The target was a DUF2197 domain-containing protein from Bacillota, possibly just one domain of it.

Target sequence: MNECCFECNKKLEGDEIAIYRRLVNRGATKYLCIDCLSKHFRCTRTLILERIEHFKEIGCTLFCK

Starting antibody Fv: VH: EVQLVESGGGLVKPGGSLRLSCAASGFTFSDDPSHWVRQTPEKRLEWVATISYDSNEKYFPDSVKGRFTISRDNAKNSLYLQMNSLRAEDTAVYYCARVNHLNLEYLETGFTVWGQGTTVTVSS VL: DIVMTQTPLSLSVTPGQPASISCKSSQRLYPRIYHIWFNWYLQKPGQSPQLLIYFASRRASGVPDRFSGSGSGTDFTLKISRVEAEDVGVYYCMQNLDYPITFGGGTKVEIK

Computed backbone of the complex, before any changes:
Amino acid sequence: MNECCFECNKKLEGDEIAIYRRLVNRGATKYLCIDCLSKHFRCTRTLILERIEHFKEIGCTLFCK
Amino acid sequence: EVQLVESGGGLVKPGGSLRLSCAASGFTFSDDPSHWVRQTPEKRLEWVATISYDSNEKYFPDSVKGRFTISRDNAKNSLYLQMNSLRAEDTAVYYCARVNHLNLEYLETGFTVWGQGTTVTVSS
Amino acid sequence: DIVMTQTPLSLSVTPGQPASISCKSSQRLYPRIYHIWFNWYLQKPGQSPQLLIYFASRRASGVPDRFSGSGSGTDFTLKISRVEAEDVGVYYCMQNLDYPITFGGGTKVEIK
């Protein structure tokens, strides 16, 4: 994974790319980290992490198990 | 059951003060921003205040800025609106409202939960 | 401030017929993170407002599929494919792209 957050330039993990694709745009080629994403949604980063765990538990193929 | 319950409304003279409270139950209050929205006698909806989940960001329209303050107590699941220097145009039903992320498929961004409102009347 | 202008002010509809409500913003509502931060609400008689549509076109949880939202830029539309008695009330548009958050003036929908 060589992708970086397009606002803060942090190196991204696979689940960060996956949750951005799931919640924002499936076809995205640029991504935000969880911190930047949560600021845009005006929510906690913990909420985004809980959504990642939810999608993993139901078997969403965007996420690594 | 998810609920917001407003209280503290009443009749007050111009120049007076009131403190409104909103009690939250049935959800994790501390995850989300909270808002005050008022409805005038003419049925117009007006946003009056927003506070972030951690109280670090607070926003107001110019019509109330400097007169109203917003606060929250996450340990008590409570939201507050302190209204000072009240004017006749502040007469309204005051709602607390919030984004609530009970939908696990999407992050809903509108005001998904509203209270029943508390009435503030500013009159001589 | 972004001014939201609704038309019509009121609408009288025969049950089972479609209805359409327009909302125009005074400024372009430019997408942020691929979404248009625009909402529709319904306030039924004697009730608090309830969210119908967010991101201009996405139905909130529990909202029937006869409600649909569309639009971009400055022009937004709420459509009800077949109006039912429970749809009576005042409909409001809202933008939450920029502070201050602003609402439209409302559209009263009645059954004739």

The site combined hydrophobic helical residues (L23, V24, F41, L47) with arginines (R22, R42, R51) and a loop carrying C43 and T44. Numbering runs sequentially along each chain. All interfaces were computer-generated, and the binding effects were predicted from them rather than measured.

## Light-chain I33L

Light-chain I33L left predicted binding essentially unchanged. In CDR-L1, leucine kept isoleucine's packing against target H40 and F41 and also reached V24. Contacts elsewhere were both gained and lost, perhaps cancelling out, and the starting design remained the parent sequence.

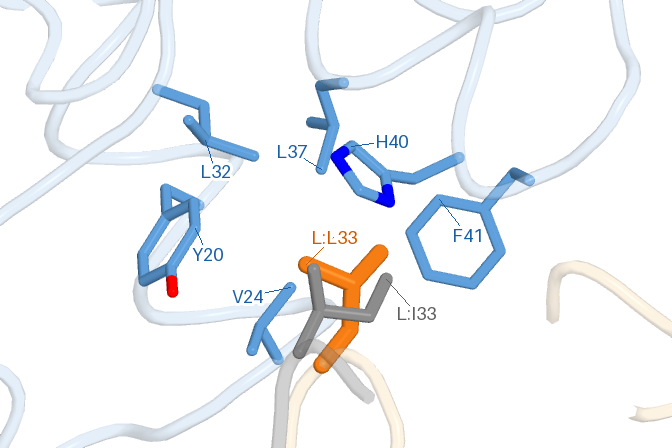
Light-chain I33L near target V24, H40 and F41, with the old side chain gray, the new one orange and target residues blue. Dashes in these pictures mark polar contacts in a single prediction; the text counts only contacts that most of the models share.

## Heavy-chain L104Y

The heavy-chain L104Y mutant was predicted to bind far more weakly. This CDR-H3 leucine had rested against target H54, whereas the mutant could not be placed reliably. The larger ring may not have fitted.

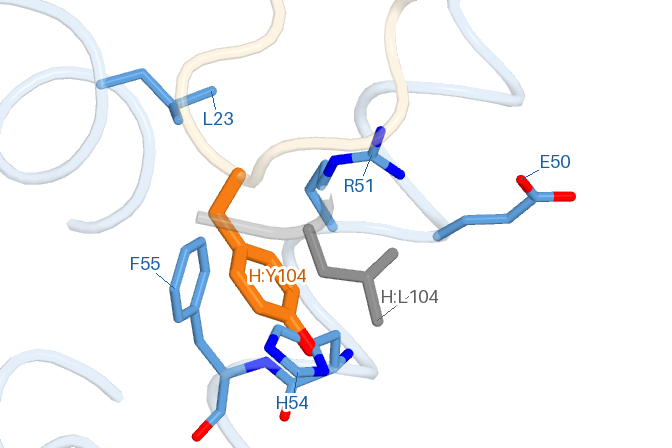
Heavy-chain L104Y, laid onto the parent's pose, near target R51, H54 and F55.

## Heavy-chain Y53F

With heavy-chain Y53F, the modelled interface deteriorated. The CDR-H2 tyrosine had lain against target T44, and without its hydroxyl the binding mode became uncertain. That suggested a role for the hydroxyl, although no hydrogen bond accounted for it.

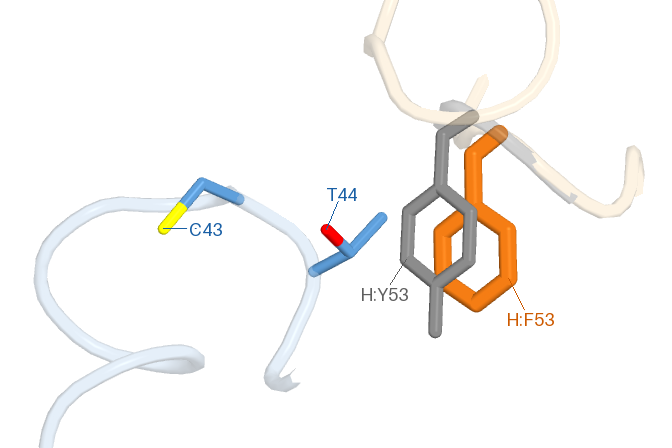
Heavy-chain Y53F, laid onto the parent's pose, beside target C43 and T44.

## Light-chain N96D

Light-chain N96D was predicted to bind far more tightly. In CDR-L3, a backbone hydrogen bond with target R42 gave way to a salt bridge, and heavy-chain Y106 gained a backbone hydrogen bond with target R51. Aspartate adds negative charge with little change in shape, probably useful where target R42 had sat near the likewise positive light-chain R32. This mutant became the parent sequence.

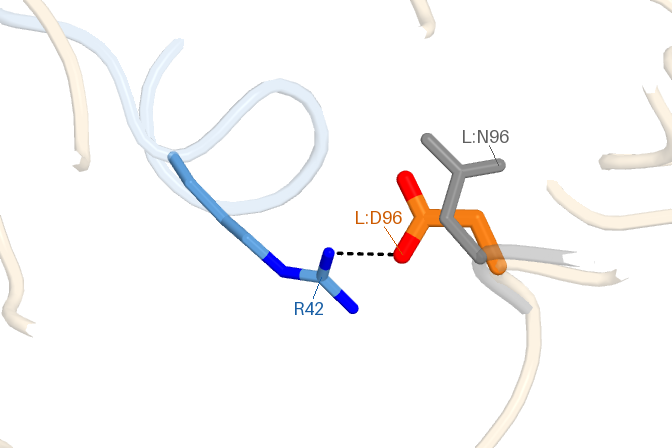
Light-chain N96D beside target R42.

## Heavy-chain L107E

The modelled interface deteriorated sharply with heavy-chain L107E. The CDR-H3 leucine had nestled among target L23, F41 and L47, but glutamate yielded no dependable complex. Burying a carboxylate in that hydrophobic patch was probably too costly.

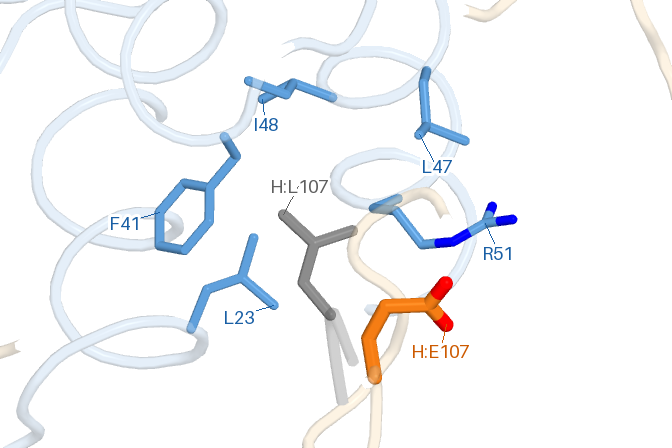
Heavy-chain L107E among target L23, F41 and L47.

## Heavy-chain Y53H

Heavy-chain Y53H was predicted to bind more weakly. Tyrosine by now covered target C43 and T44, while the smaller histidine reached only T44. Packing of heavy-chain D31 on target T44 also disappeared, suggesting a looser fit along this loop.

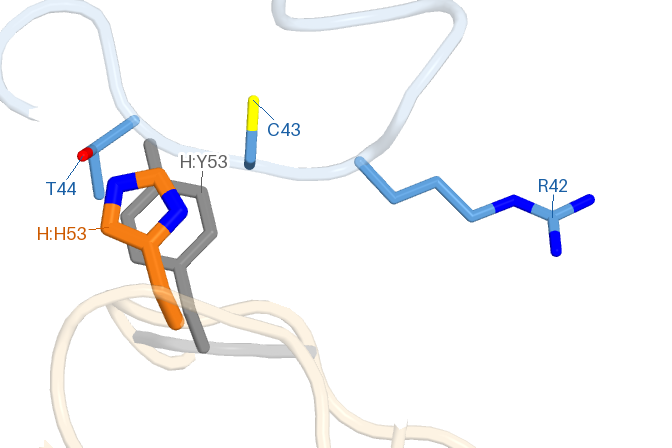
Heavy-chain Y53H beside target R42, C43 and T44.

## Heavy-chain T109L

The heavy-chain T109L substitution weakened predicted binding. Both side chains met target F41 from CDR-H3, so the contacts did not explain the loss. Leucine may simply have been too bulky.

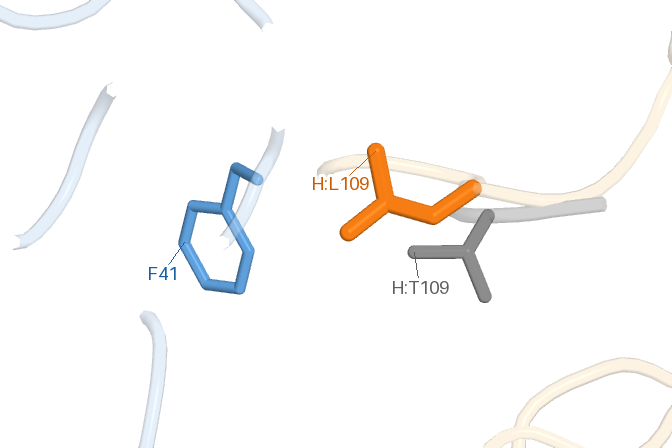
Heavy-chain T109L beside target F41.

## Light-chain I33L with D96

Light-chain I33L, now in the parent sequence carrying light-chain D96, was predicted to bind more tightly. Either isomer lay against target H40 and F41, and heavy-chain E105 lost a hydrogen bond to target H54, so the contacts offered no clear reason. Given its earlier neutral result, the benefit seemed to depend on the background. Leucine was carried forward.

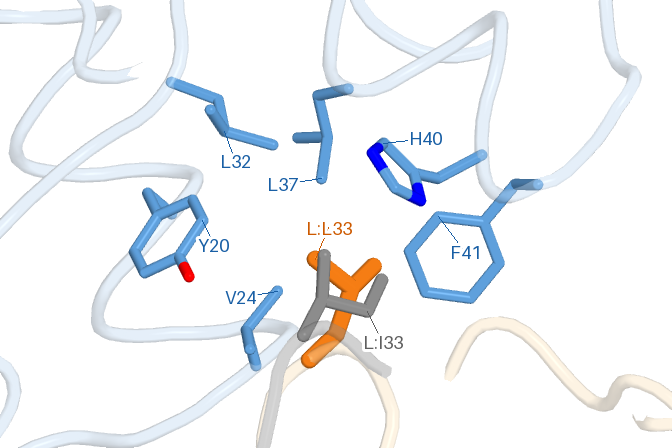
Light-chain I33L near target V24, H40 and F41.

## Heavy-chain T109Y

Heavy-chain T109Y made the modelled interface much worse. Tyrosine traded packing on target F41 for a hydrogen bond to R42, while heavy-chain Y106 lost its backbone bond with target R51. As with leucine, the result suggested limited room here.

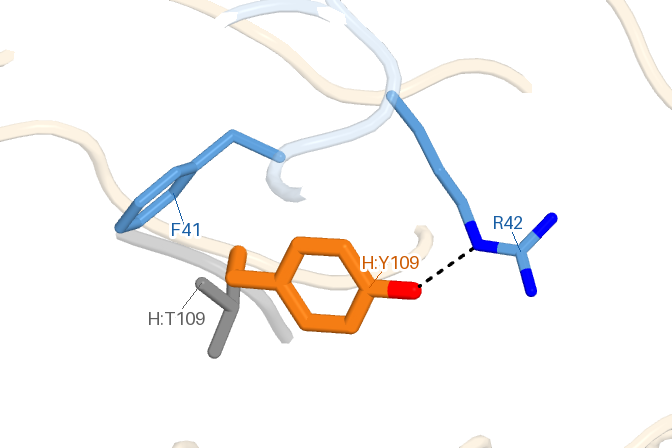
Heavy-chain T109Y near target F41 and R42.

## Heavy-chain D32F

Much weaker binding was predicted for heavy-chain D32F. The CDR-H1 aspartate had only grazed target R42, C43 and L47, yet the mutant had no convincing placement. Phenylalanine might have crowded the loop, or removed a helpful charge near the arginine.

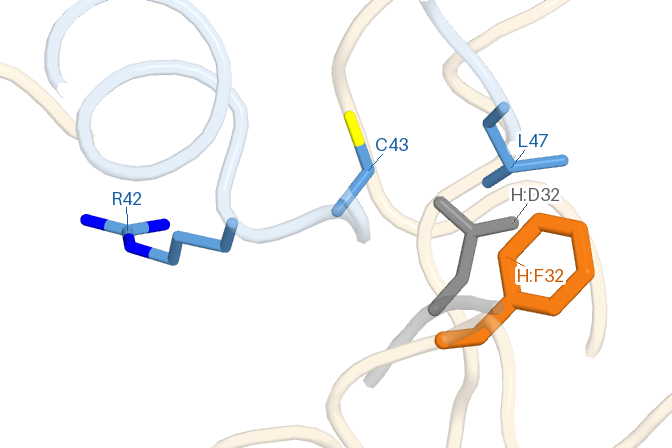
Heavy-chain D32F near target R42, C43 and L47.

## Heavy-chain Y106D

The heavy-chain Y106D mutant was predicted to bind more weakly. This CDR-H3 position lost its backbone hydrogen bond with target R51, and aspartate merely brushed the arginine without forming a salt bridge. Light-chain F55 also lost its packing on target F41. A complementary charge apparently needed suitable geometry too.

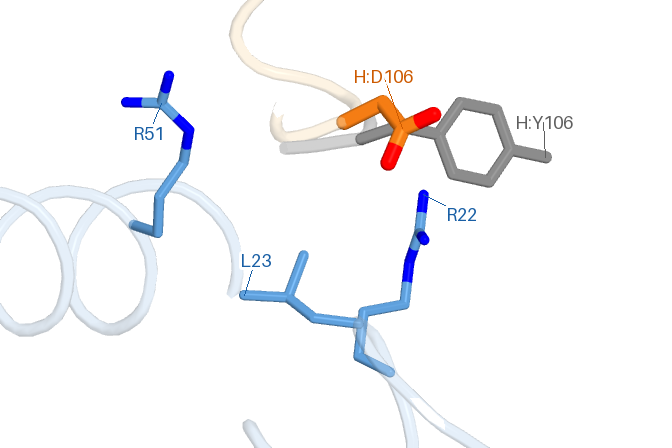
Heavy-chain Y106D near target R22, L23 and R51.

## Heavy-chain Y53I

With heavy-chain Y53I, the modelled interface deteriorated. Isoleucine preserved the packing on target C43 and T44, but the losses elsewhere included hydrogen bonds from heavy-chain D31 to target T44 and from heavy-chain Y106 to target R51. Tyrosine's shape and hydroxyl together may have helped seat the neighbouring loops.

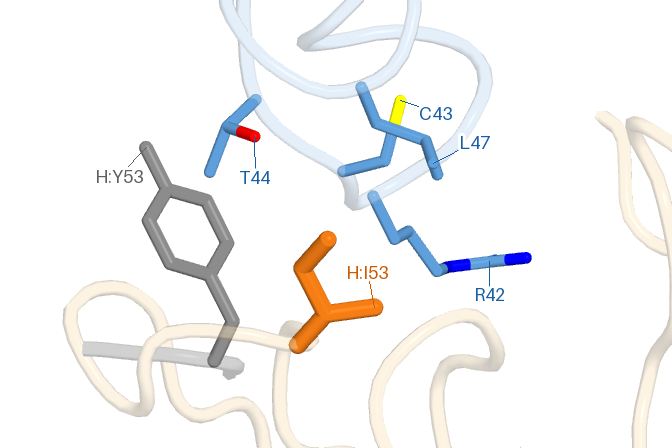
Heavy-chain Y53I beside target C43 and T44.

## Light-chain Y34G

Light-chain Y34G was predicted to bind more weakly. The CDR-L1 tyrosine had spread across target Y20, N25 and A28, whereas glycine made no lasting contact. Removing the ring probably sacrificed buried surface and may have loosened the loop.

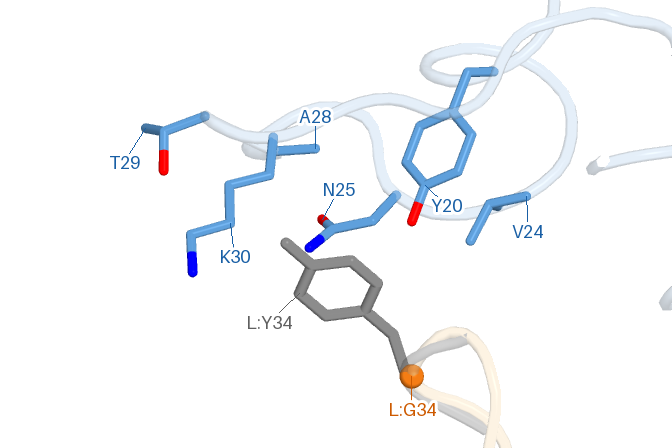
Light-chain Y34G near target Y20, N25 and A28.

## Heavy-chain P33L

The modelled interface deteriorated badly with heavy-chain P33L. Leucine, like proline, touched target R42, but nearby heavy-chain D31 lost its packing and hydrogen bonds with target T44. Proline's rigidity probably held CDR-H1 in shape, and new contacts elsewhere did not compensate.

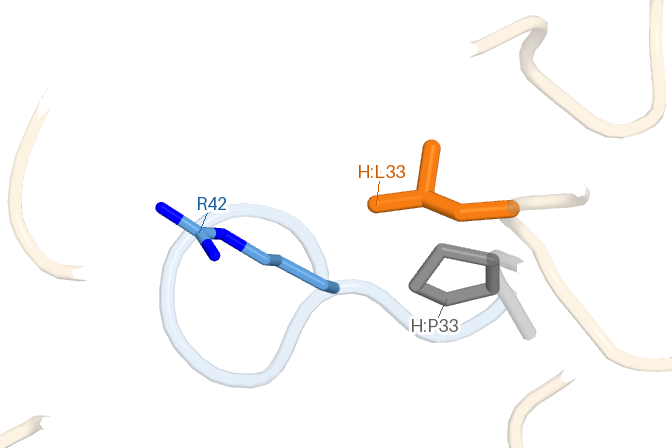
Heavy-chain P33L beside target R42.

## Light-chain F55W

With light-chain F55W, the modelled interface improved. Both CDR-L2 rings lay against target F41, so no new partner explained the gain, though the broader indole may have covered it better. The substitution was kept.

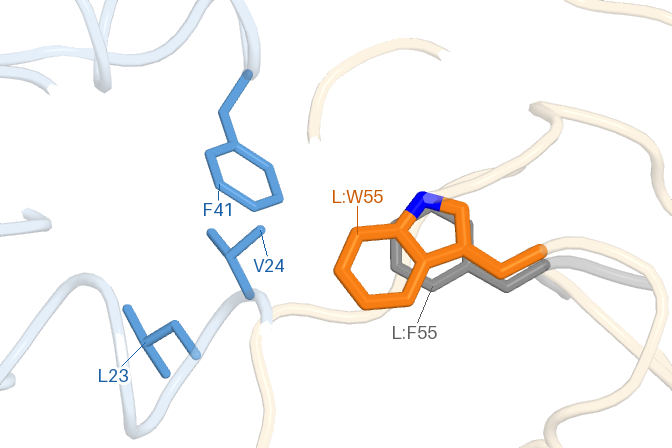
Light-chain F55W near target L23, V24 and F41.

## What the predictions favored

The best design combined light-chain I33L, F55W and N96D, and was predicted to bind far more tightly than the start.

Final sequence: VH: EVQLVESGGGLVKPGGSLRLSCAASGFTFSDDPSHWVRQTPEKRLEWVATISYDSNEKYFPDSVKGRFTISRDNAKNSLYLQMNSLRAEDTAVYYCARVNHLNLEYLETGFTVWGQGTTVTVSS VL: DIVMTQTPLSLSVTPGQPASISCKSSQRLYPRLYHIWFNWYLQKPGQSPQLLIYWASRRASGVPDRFSGSGSGTDFTLKISRVEAEDVGVYYCMQDLDYPITFGGGTKVEIK

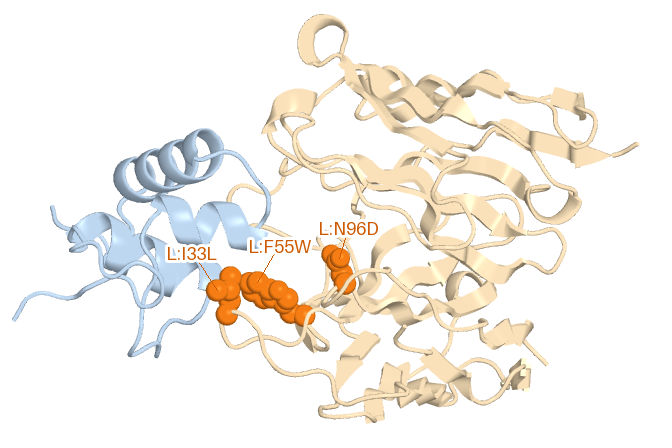
The final complex, with the target pale blue, the binder pale orange and the substituted side chains as orange spheres.

The predictions favored hydrophobic cover around target F41, from leucines at heavy-chain 107 and light-chain 33 and tryptophans at light-chain 37 and 55. They also favored well-placed acids: light-chain D96 paired with target R42, and heavy-chain E105, though never varied, with target R22. Tyrosine was preferred at heavy-chain 53 and 106 and at light-chain 34.

The changes to avoid, on these predictions, were charge at heavy-chain L107, extra bulk at heavy-chain D32, L104 or T109, and loss of heavy-chain P33, which appeared to hold its loop against target T44.